Biochemist: The target is FabG, a 3-oxoacyl-[acyl-carrier-protein] reductase from Enterobacteriaceae, and the binder is an antibody Fv.

Target sequence: MTERIALVTGGSRGLGKNAALKLADKGVGILLTWNSSQQEALDVVREIEQKGMKAAALQLNVGDVTHFDAFARQVEEKLHEVWQRSSFDYLLNNAGVGLYAPLC

Starting Fv: VH: QVQLVESGGGVVQPGRSLRLSCAASGFTFSKYAMHWVRQAPGKGLEWVAIIYRSDRFKYYADSVKGRFTISRDNSKNTLHLQMNSLRAEDTAIYYCARPLGETGVPYFDNELGVWGQGTTVTVSS VL: QSVLTQPPSVSEAPRQRVTISCSGSSSNIGNFLVNWYQQFPGKAPKLLIYYNNERPSGVSDRFSGSKSGTSASLAISGLQSEDEAYYYCAADDSSLGELVFGGGTKLTVL

The two are predicted to dock like this:
């Protein structure tokens, strides 16, 4: 648990993007979500990686609550693949989804 | 030199099993997701399966789900495809493929930058 | 039949420009990055375009990609006989949970 990780919902543009970039400037790894443009999301990931921090992106449709279990599994996948971890440390719920994960 | 070499293809009857292997060299195998993609004679490309860096995260095309198992041995730099309950429509050249970049690098796991030359599977009565 | 639709074939004279279309939906091309592959007969596919319009090292700038809405296009300028091949578009599809390829387009240089 030497590296801090933030989940930023709606992190591919606007306020979510700005918050993700500011957290990355402070040495926080970023897992962000996007809905309609994988390119916008991955452009943010590339920008964060240029800062020397790890980042990843996941699709999340915030209006579709029936897929939150699948989203939780995808979060677990990215945490394992990118950070070799099972949990994140911070949630910035910019998109307003009722999500949380335990701190480890 | 980055290289992928498939093996284990052959002619088998419907309902039988076959195990394909893919030997990887020239890169850090354990840092990459790996894919199988197949191509039936005279037909286009069809994605079959992906495995991430460990055995924990695997995904399959619906056409093979429940019959095929993708696996990897990172200590031997090998990717495998166990194919059970084979059908005539599984007849194809099977390619293993590697993404352009490592998992967690700006390039994502579905941009297939490295391909083997394939191994042929024929399922016939 | 693929969820990504490509014309079965296109042809054009040498030194001309050709486009190859790829039509999909919001669950694939609309939301996801598009890649293109080139395949010569008897050979493995080769990544030609990724990230909608980026070229791997060693791919000529005669090849370019573009995307609008739920459709993508591969453009090839200055056609040469060595461009005769099959071309496939590809993207993730969130409805299927799969990587999908178009049906492929055979390019003939007349």
């Amino acid at each position: 648990m030497t590296e801090r990780i933030a989940l930023v919902t709606g992190g591919s543009r606007g306020l979510g993007k700005n918050a993700a970039l500011k957290l990355a400037d402070k040495g926080v790894g970023i897992l962000l979500t996007w809905n309609s443009s994988q390119q916008e999301a991955l452009d943010v990931v590339r920008e964060i990686e240029q800062k020397g921090m790890k980042a990843a992106a996941l699709q999340l449709n915030v209006g579709d609550v029936t897929h939150f279990d699948a989203f939780a599994r995808q979060v677990e996948e990215k945490l394992h693949e990118v950070w070799q971890r099972s949990s994140f440390d911070y949630l910035l719920n910019n998109a307003g989804v009722g999500l949380y994960a335990p701190l480890c | 030199q980055v290289q992928l070499v498939e093996s284990g293809g052959g002619v088998v009857q419907p309902g039988r099993s076959l195990r394909l292997s893919c030997a990887a060299s020239g890169f850090t195998f354990s840092k990459y997701a790996m894919h199988w993609v197949r191509q039936a004679p005279g037909k286009g490309l069809e994605w079959v399966a992906i495995i991430y860096r460990s055995d924990r995260f695997k995904y399959y095309a619906d056409s093979v789900k429940g019959r095929f198992t993708i696996s990897r041995d990172n200590s031997k730099n090998t990717l495998h495809l166990q194919m059970n309950s084979l059908r005539a429509e599984d007849t194809a050249i099977y390619y293993c493929a590697r993404p352009l970049g490592e998992t967690g690098v700006p390039y994502f796991d579905n941009e297939l930058g490295v391909w083997g030359q394939g191994t042929t599977v024929t399922v016939s009565s | 039949q693929s969820v990504l639709t490509q014309p079965p074939s296109v042809s054009e004279a040498p030194r001309q420009r050709v486009t190859i279309s790829c039509s999909g939906s919001s669950s694939n091309i609309g939301n996801f990055l598009v890649n293109w592959y080139q395949q010569f007969p008897g050979k493995a596919p080769k990544l030609l375009i990724y990230y909608n319009n980026e070229r791997p090292s060693g791919v000529s700038d005669r090849f370019s990609g573009s995307k609008s809405g739920t459709s993508a296009s591969l453009a090839i300028s200055g056609l040469q006989s060595e461009d005769e091949a099959y071309y496939y578009c590809a993207a993730d599809d969130s409805s299927l949970g799969e990587l999908v390829f178009g049906g492929g387009t055979k390019l003939t240089v007349l």

How does it sit?

Structural biologist: Structures and outcomes here are all computed, not measured. Numbering is sequential along each chain; HC and LC mark the antibody's heavy and light chains, and other residues are the target's. HC CDR2 lies against the helix carrying E76, E77, H80 and E81. HC CDR3 and LC CDR2 meet another helix around L42 and R46, while LC CDR1 covers W34, Q38, Q39 and Q59. Each mutant is compared with the parent, the best design so far, and replaces it only by improving on it.

Biochemist: What would you expect HC G104→R/HC Y107→A/LC L33→R to do to binding?

Structural biologist: Probably weaken it greatly. In the parent, HC G104 grazes the target, HC Y107 rests on R46, and LC L33 lies against Q38 and Q39. The mutant has no reliable pose, and no single substitution can be blamed.

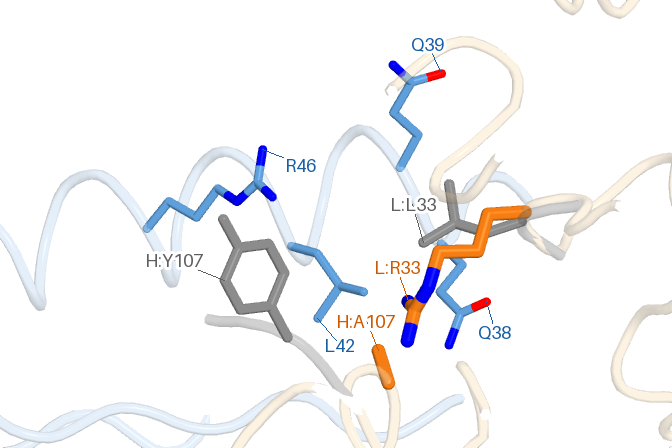
LC L33→R and HC Y107→A laid onto the parent's pose near Q38, Q39 and R46, with old side chains gray, new ones orange and target residues blue. Only one of the repeated predictions is pictured each time, with dashes for its possible hydrogen bonds; the text follows the consensus of the predictions, so the two can differ.

Biochemist: Is binding preserved, improved or reduced following HC V105→F/HC P106→S/LC Y51→V?

Structural biologist: Improved, by prediction, so this becomes the parent. HC S106 packs against R46 and hydrogen-bonds to E49, which proline only brushed. LC V51 keeps L42 but gives up tyrosine's contacts with Q39, D43 and R46, and HC F105 remains peripheral. Serine's hydroxyl and backbone NH, both absent in proline, may explain the gain, though it isn't isolated.

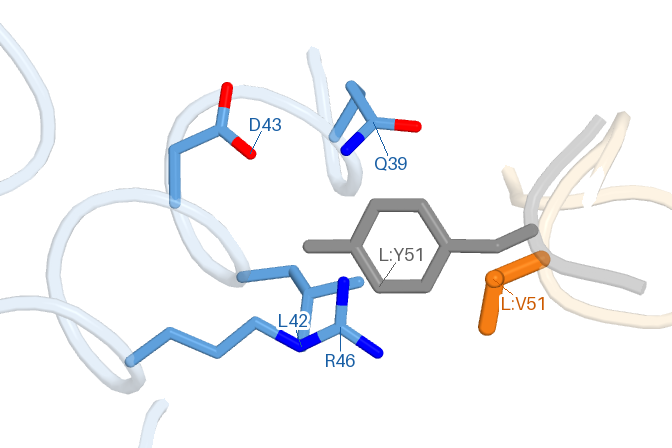
LC Y51→V beside Q39, L42, D43 and R46.

Biochemist: Tell me plainly whether LC F32→L helps or harms.

Structural biologist: It harms predicted binding. Phenylalanine spans W34 and Q59, whereas leucine reaches only W34, suggesting that this surface suits a broad ring.

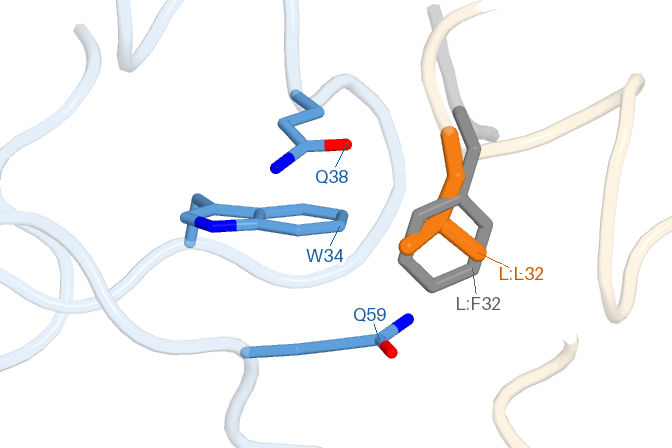
LC F32→L beside W34 and Q59.

Biochemist: What should HC R53→F/HC F108→Y/LC Y50→E do?

Structural biologist: Weaken binding, the prediction says. HC F53 still meets E81 but loses arginine's hydrogen bond to that residue's backbone. HC Y108 leaves L42, and LC E50 loses a marginal contact with R46. Any of these could contribute.

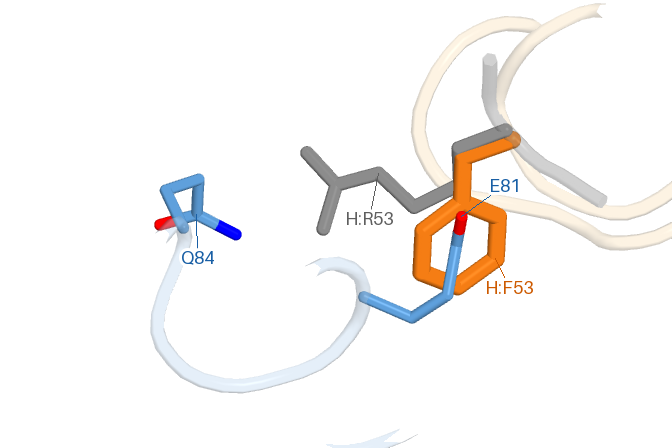
HC R53→F beside E81 and Q84.

Biochemist: Does binding hold, rise or fall with HC G104→R/HC S106→P/LC G30→L?

Structural biologist: It is predicted to fall sharply, with no dependable pose. Proline removes the groups that bonded to E49, and two glycines at the target's surface become bulky. Crowding is plausible, but the causes can't be separated.

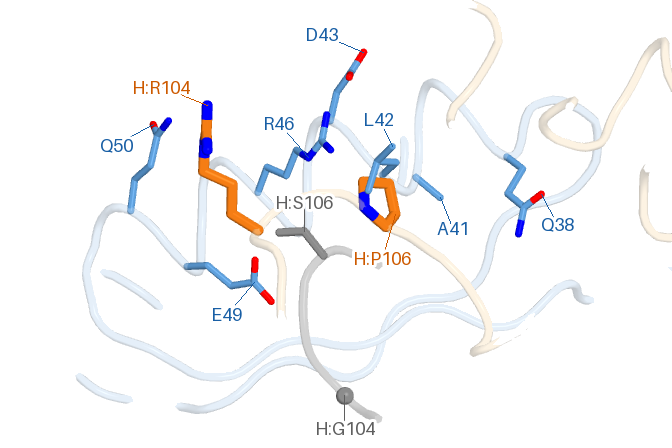
HC S106→P and HC G104→R laid onto the parent's pose near R46 and E49.

Biochemist: Does LC L33→R alone help or harm?

Structural biologist: It harms predicted binding badly. Arginine keeps leucine's contacts with Q38 and Q39 and adds L42, but LC CDR2 loses its hold on Q39 and L42, along with the salt bridge from LC E54 to R46. The long, charged side chain may displace that neighboring loop.

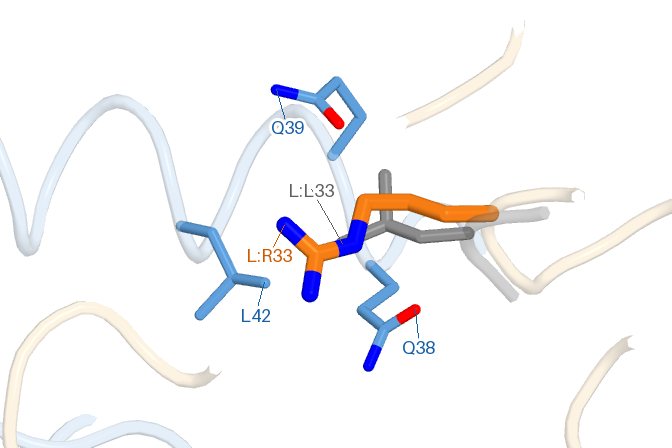
LC L33→R beside Q38, Q39 and L42.

Biochemist: What do you expect from HC R56→K?

Structural biologist: Probably little change in binding, so the parent stays. Lysine keeps the salt bridge to E76 while losing contact with R73 and H80, which suggests the charge pair matters more than those extras.

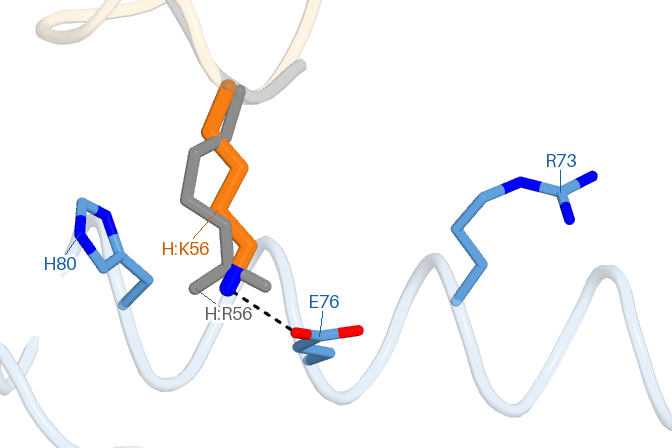
HC R56→K beside R73, E76 and H80.

Biochemist: Is binding preserved, improved or reduced after HC F108→K?

Structural biologist: Preserved, in the model. Phenylalanine lies against L42 and lysine finds no lasting partner, so that hydrophobic contact seems dispensable.

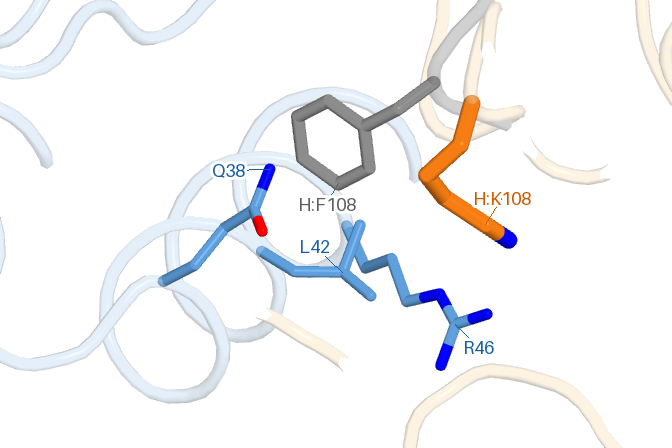
HC F108→K near Q38, L42 and R46.

Biochemist: Give me the verdict on HC Y52→R/HC F57→K/HC G104→E.

Structural biologist: Severe harm to predicted binding, and no trustworthy pose. The parent's two rings pack along the helix around E77. Positive charges might seem suited to its glutamates, but may not replace that packing; the substituted glycine could equally be responsible.

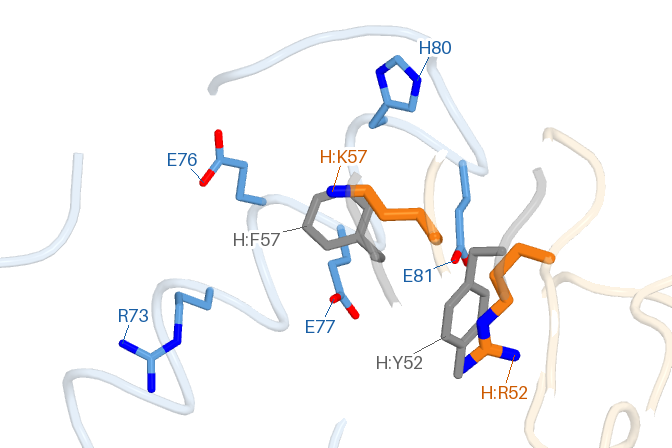
HC F57→K and HC Y52→R near E76, E77, H80 and E81.

Biochemist: How would HC Y52→N/LC F32→Y affect binding?

Structural biologist: Hardly at all, by prediction. HC N52 trades packing on E77 for a hydrogen bond, and LC Y32 does likewise at Q59 while keeping W34. HC S54 and HC F57 gain contact with E81, but HC F57 leaves E76. Gains and losses may cancel.

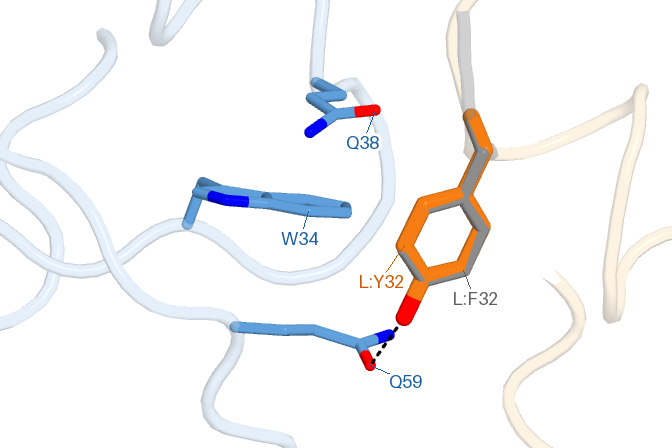
LC F32→Y beside W34 and Q59.

Biochemist: Is binding maintained, strengthened or weakened by HC R53→Y?

Structural biologist: Weakened, in the model. Tyrosine packs against E81 without arginine's hydrogen bonds, and HC Y59 loses E77. Both aromatic replacements here appear in poorer mutants, so a flexible, positive side chain probably suits this acidic patch better.

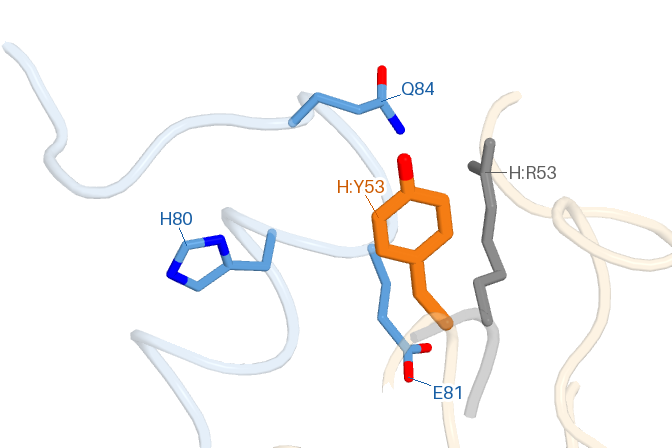
HC R53→Y beside H80, E81 and Q84.

Biochemist: Is HC G104→L a help or a hindrance?

Structural biologist: A hindrance to predicted binding. Glycine skims E49, A55 and V82; leucine makes no stable contact, and neighboring HC T103 comes off E81. The loop may need glycine's small size or backbone freedom, which would also fit the mutants carrying arginine or glutamate here.

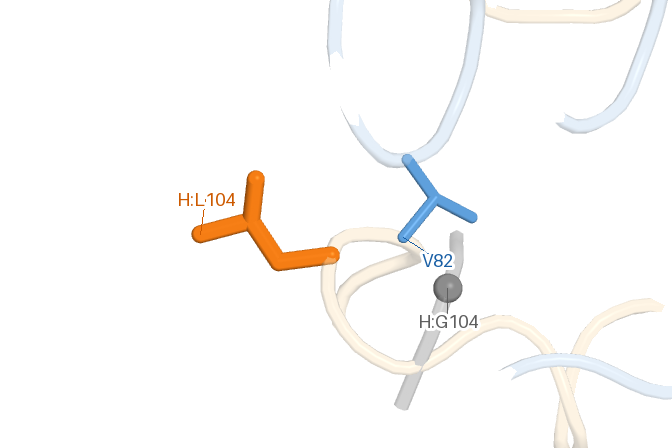
HC G104→L near V82.

Biochemist: What would you expect of HC Y52→T?

Structural biologist: Probably stronger binding, making this the new parent. Threonine keeps tyrosine's packing on E77 and E81 and adds a hydrogen bond to E81, which HC S54 and HC F57 now also reach. A smaller side chain may let the loop settle closer. Asparagine drew in the same neighbors without a net gain, but it lacked the E77 packing and came with another substitution.

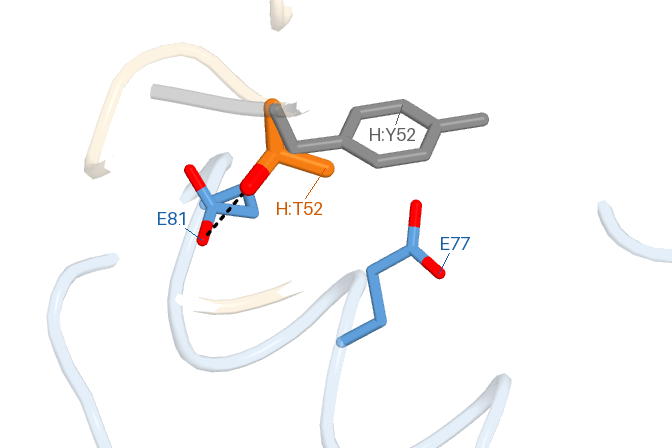
HC Y52→T beside E77 and E81.

Biochemist: Is binding preserved, improved or reduced with LC F32→W?

Structural biologist: Preserved, as computed, so phenylalanine stays. Tryptophan covers W34 and Q59 and adds Q38 without clear benefit. An aromatic ring spanning the first two seems sufficient.

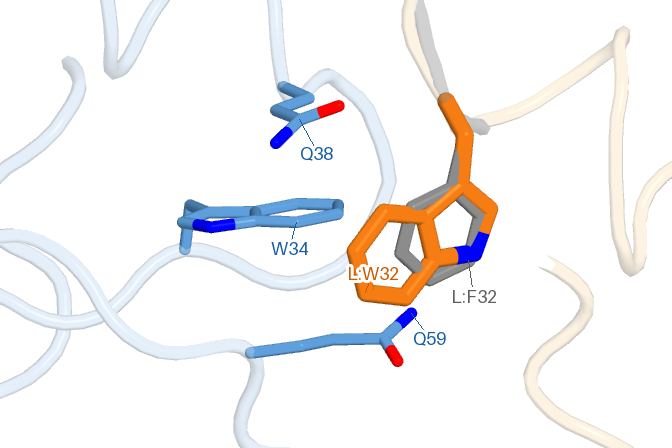
LC F32→W beside W34, Q38 and Q59.

Biochemist: Tell me whether HC F105→S/LC V51→Y helps or harms.

Structural biologist: It helps predicted binding, and both substitutions are kept. HC S105 only grazes the target, as phenylalanine did. LC Y51 packs on L42 like valine, without recovering its original hydrogen bonds, and LC N52 loses its bond to Q39. The contacts don't explain this gain.

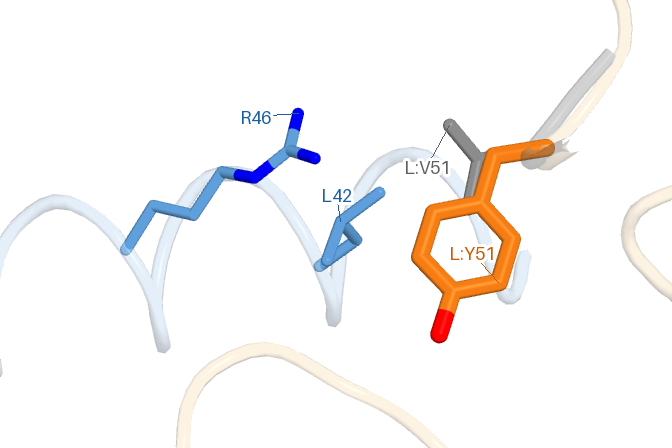
LC V51→Y beside L42 and R46.

Biochemist: Which design comes out best overall?

Structural biologist: That last mutant, with a confidently modelled interface and far better predicted binding than the start. It carries HC Y52→T/HC V105→S/HC P106→S, and its LC is back to the starting sequence.

Final Fv: VH: QVQLVESGGGVVQPGRSLRLSCAASGFTFSKYAMHWVRQAPGKGLEWVAIITRSDRFKYYADSVKGRFTISRDNSKNTLHLQMNSLRAEDTAIYYCARPLGETGSSYFDNELGVWGQGTTVTVSS VL: QSVLTQPPSVSEAPRQRVTISCSGSSSNIGNFLVNWYQQFPGKAPKLLIYYNNERPSGVSDRFSGSKSGTSASLAISGLQSEDEAYYYCAADDSSLGELVFGGGTKLTVL

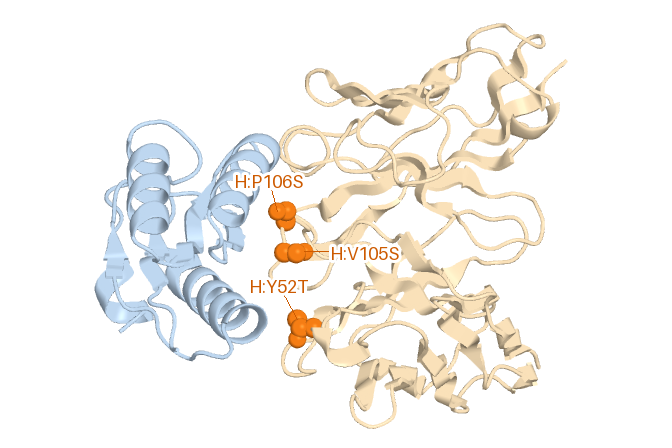
The final complex, with the target pale blue, the binder pale orange and side chains that differ from the start as orange spheres.

Biochemist: So what does this target want from a binder?

Structural biologist: Along the acidic helix, the predictions favor small hydroxyl side chains around E81, from HC T52 and HC S54, with arginine at HC 53 and a positive charge at HC 56 for E76. HC F57 and HC Y59 supply packing there, though neither is varied alone. In HC CDR3 they favor glycine at 104 and, less certainly, serines at 105 and 106, the latter bonding to E49; HC 108 tolerates losing its ring. On the light chain they favor an aromatic at LC 32 over W34 and Q59, and leucine at LC 33, with LC Y51 on L42 and LC E54 paired with R46.

They argue against larger residues at HC 104, aromatics at HC 53, leucine at LC 32 and especially arginine at LC 33, where an added contact comes with losses in the neighboring loop.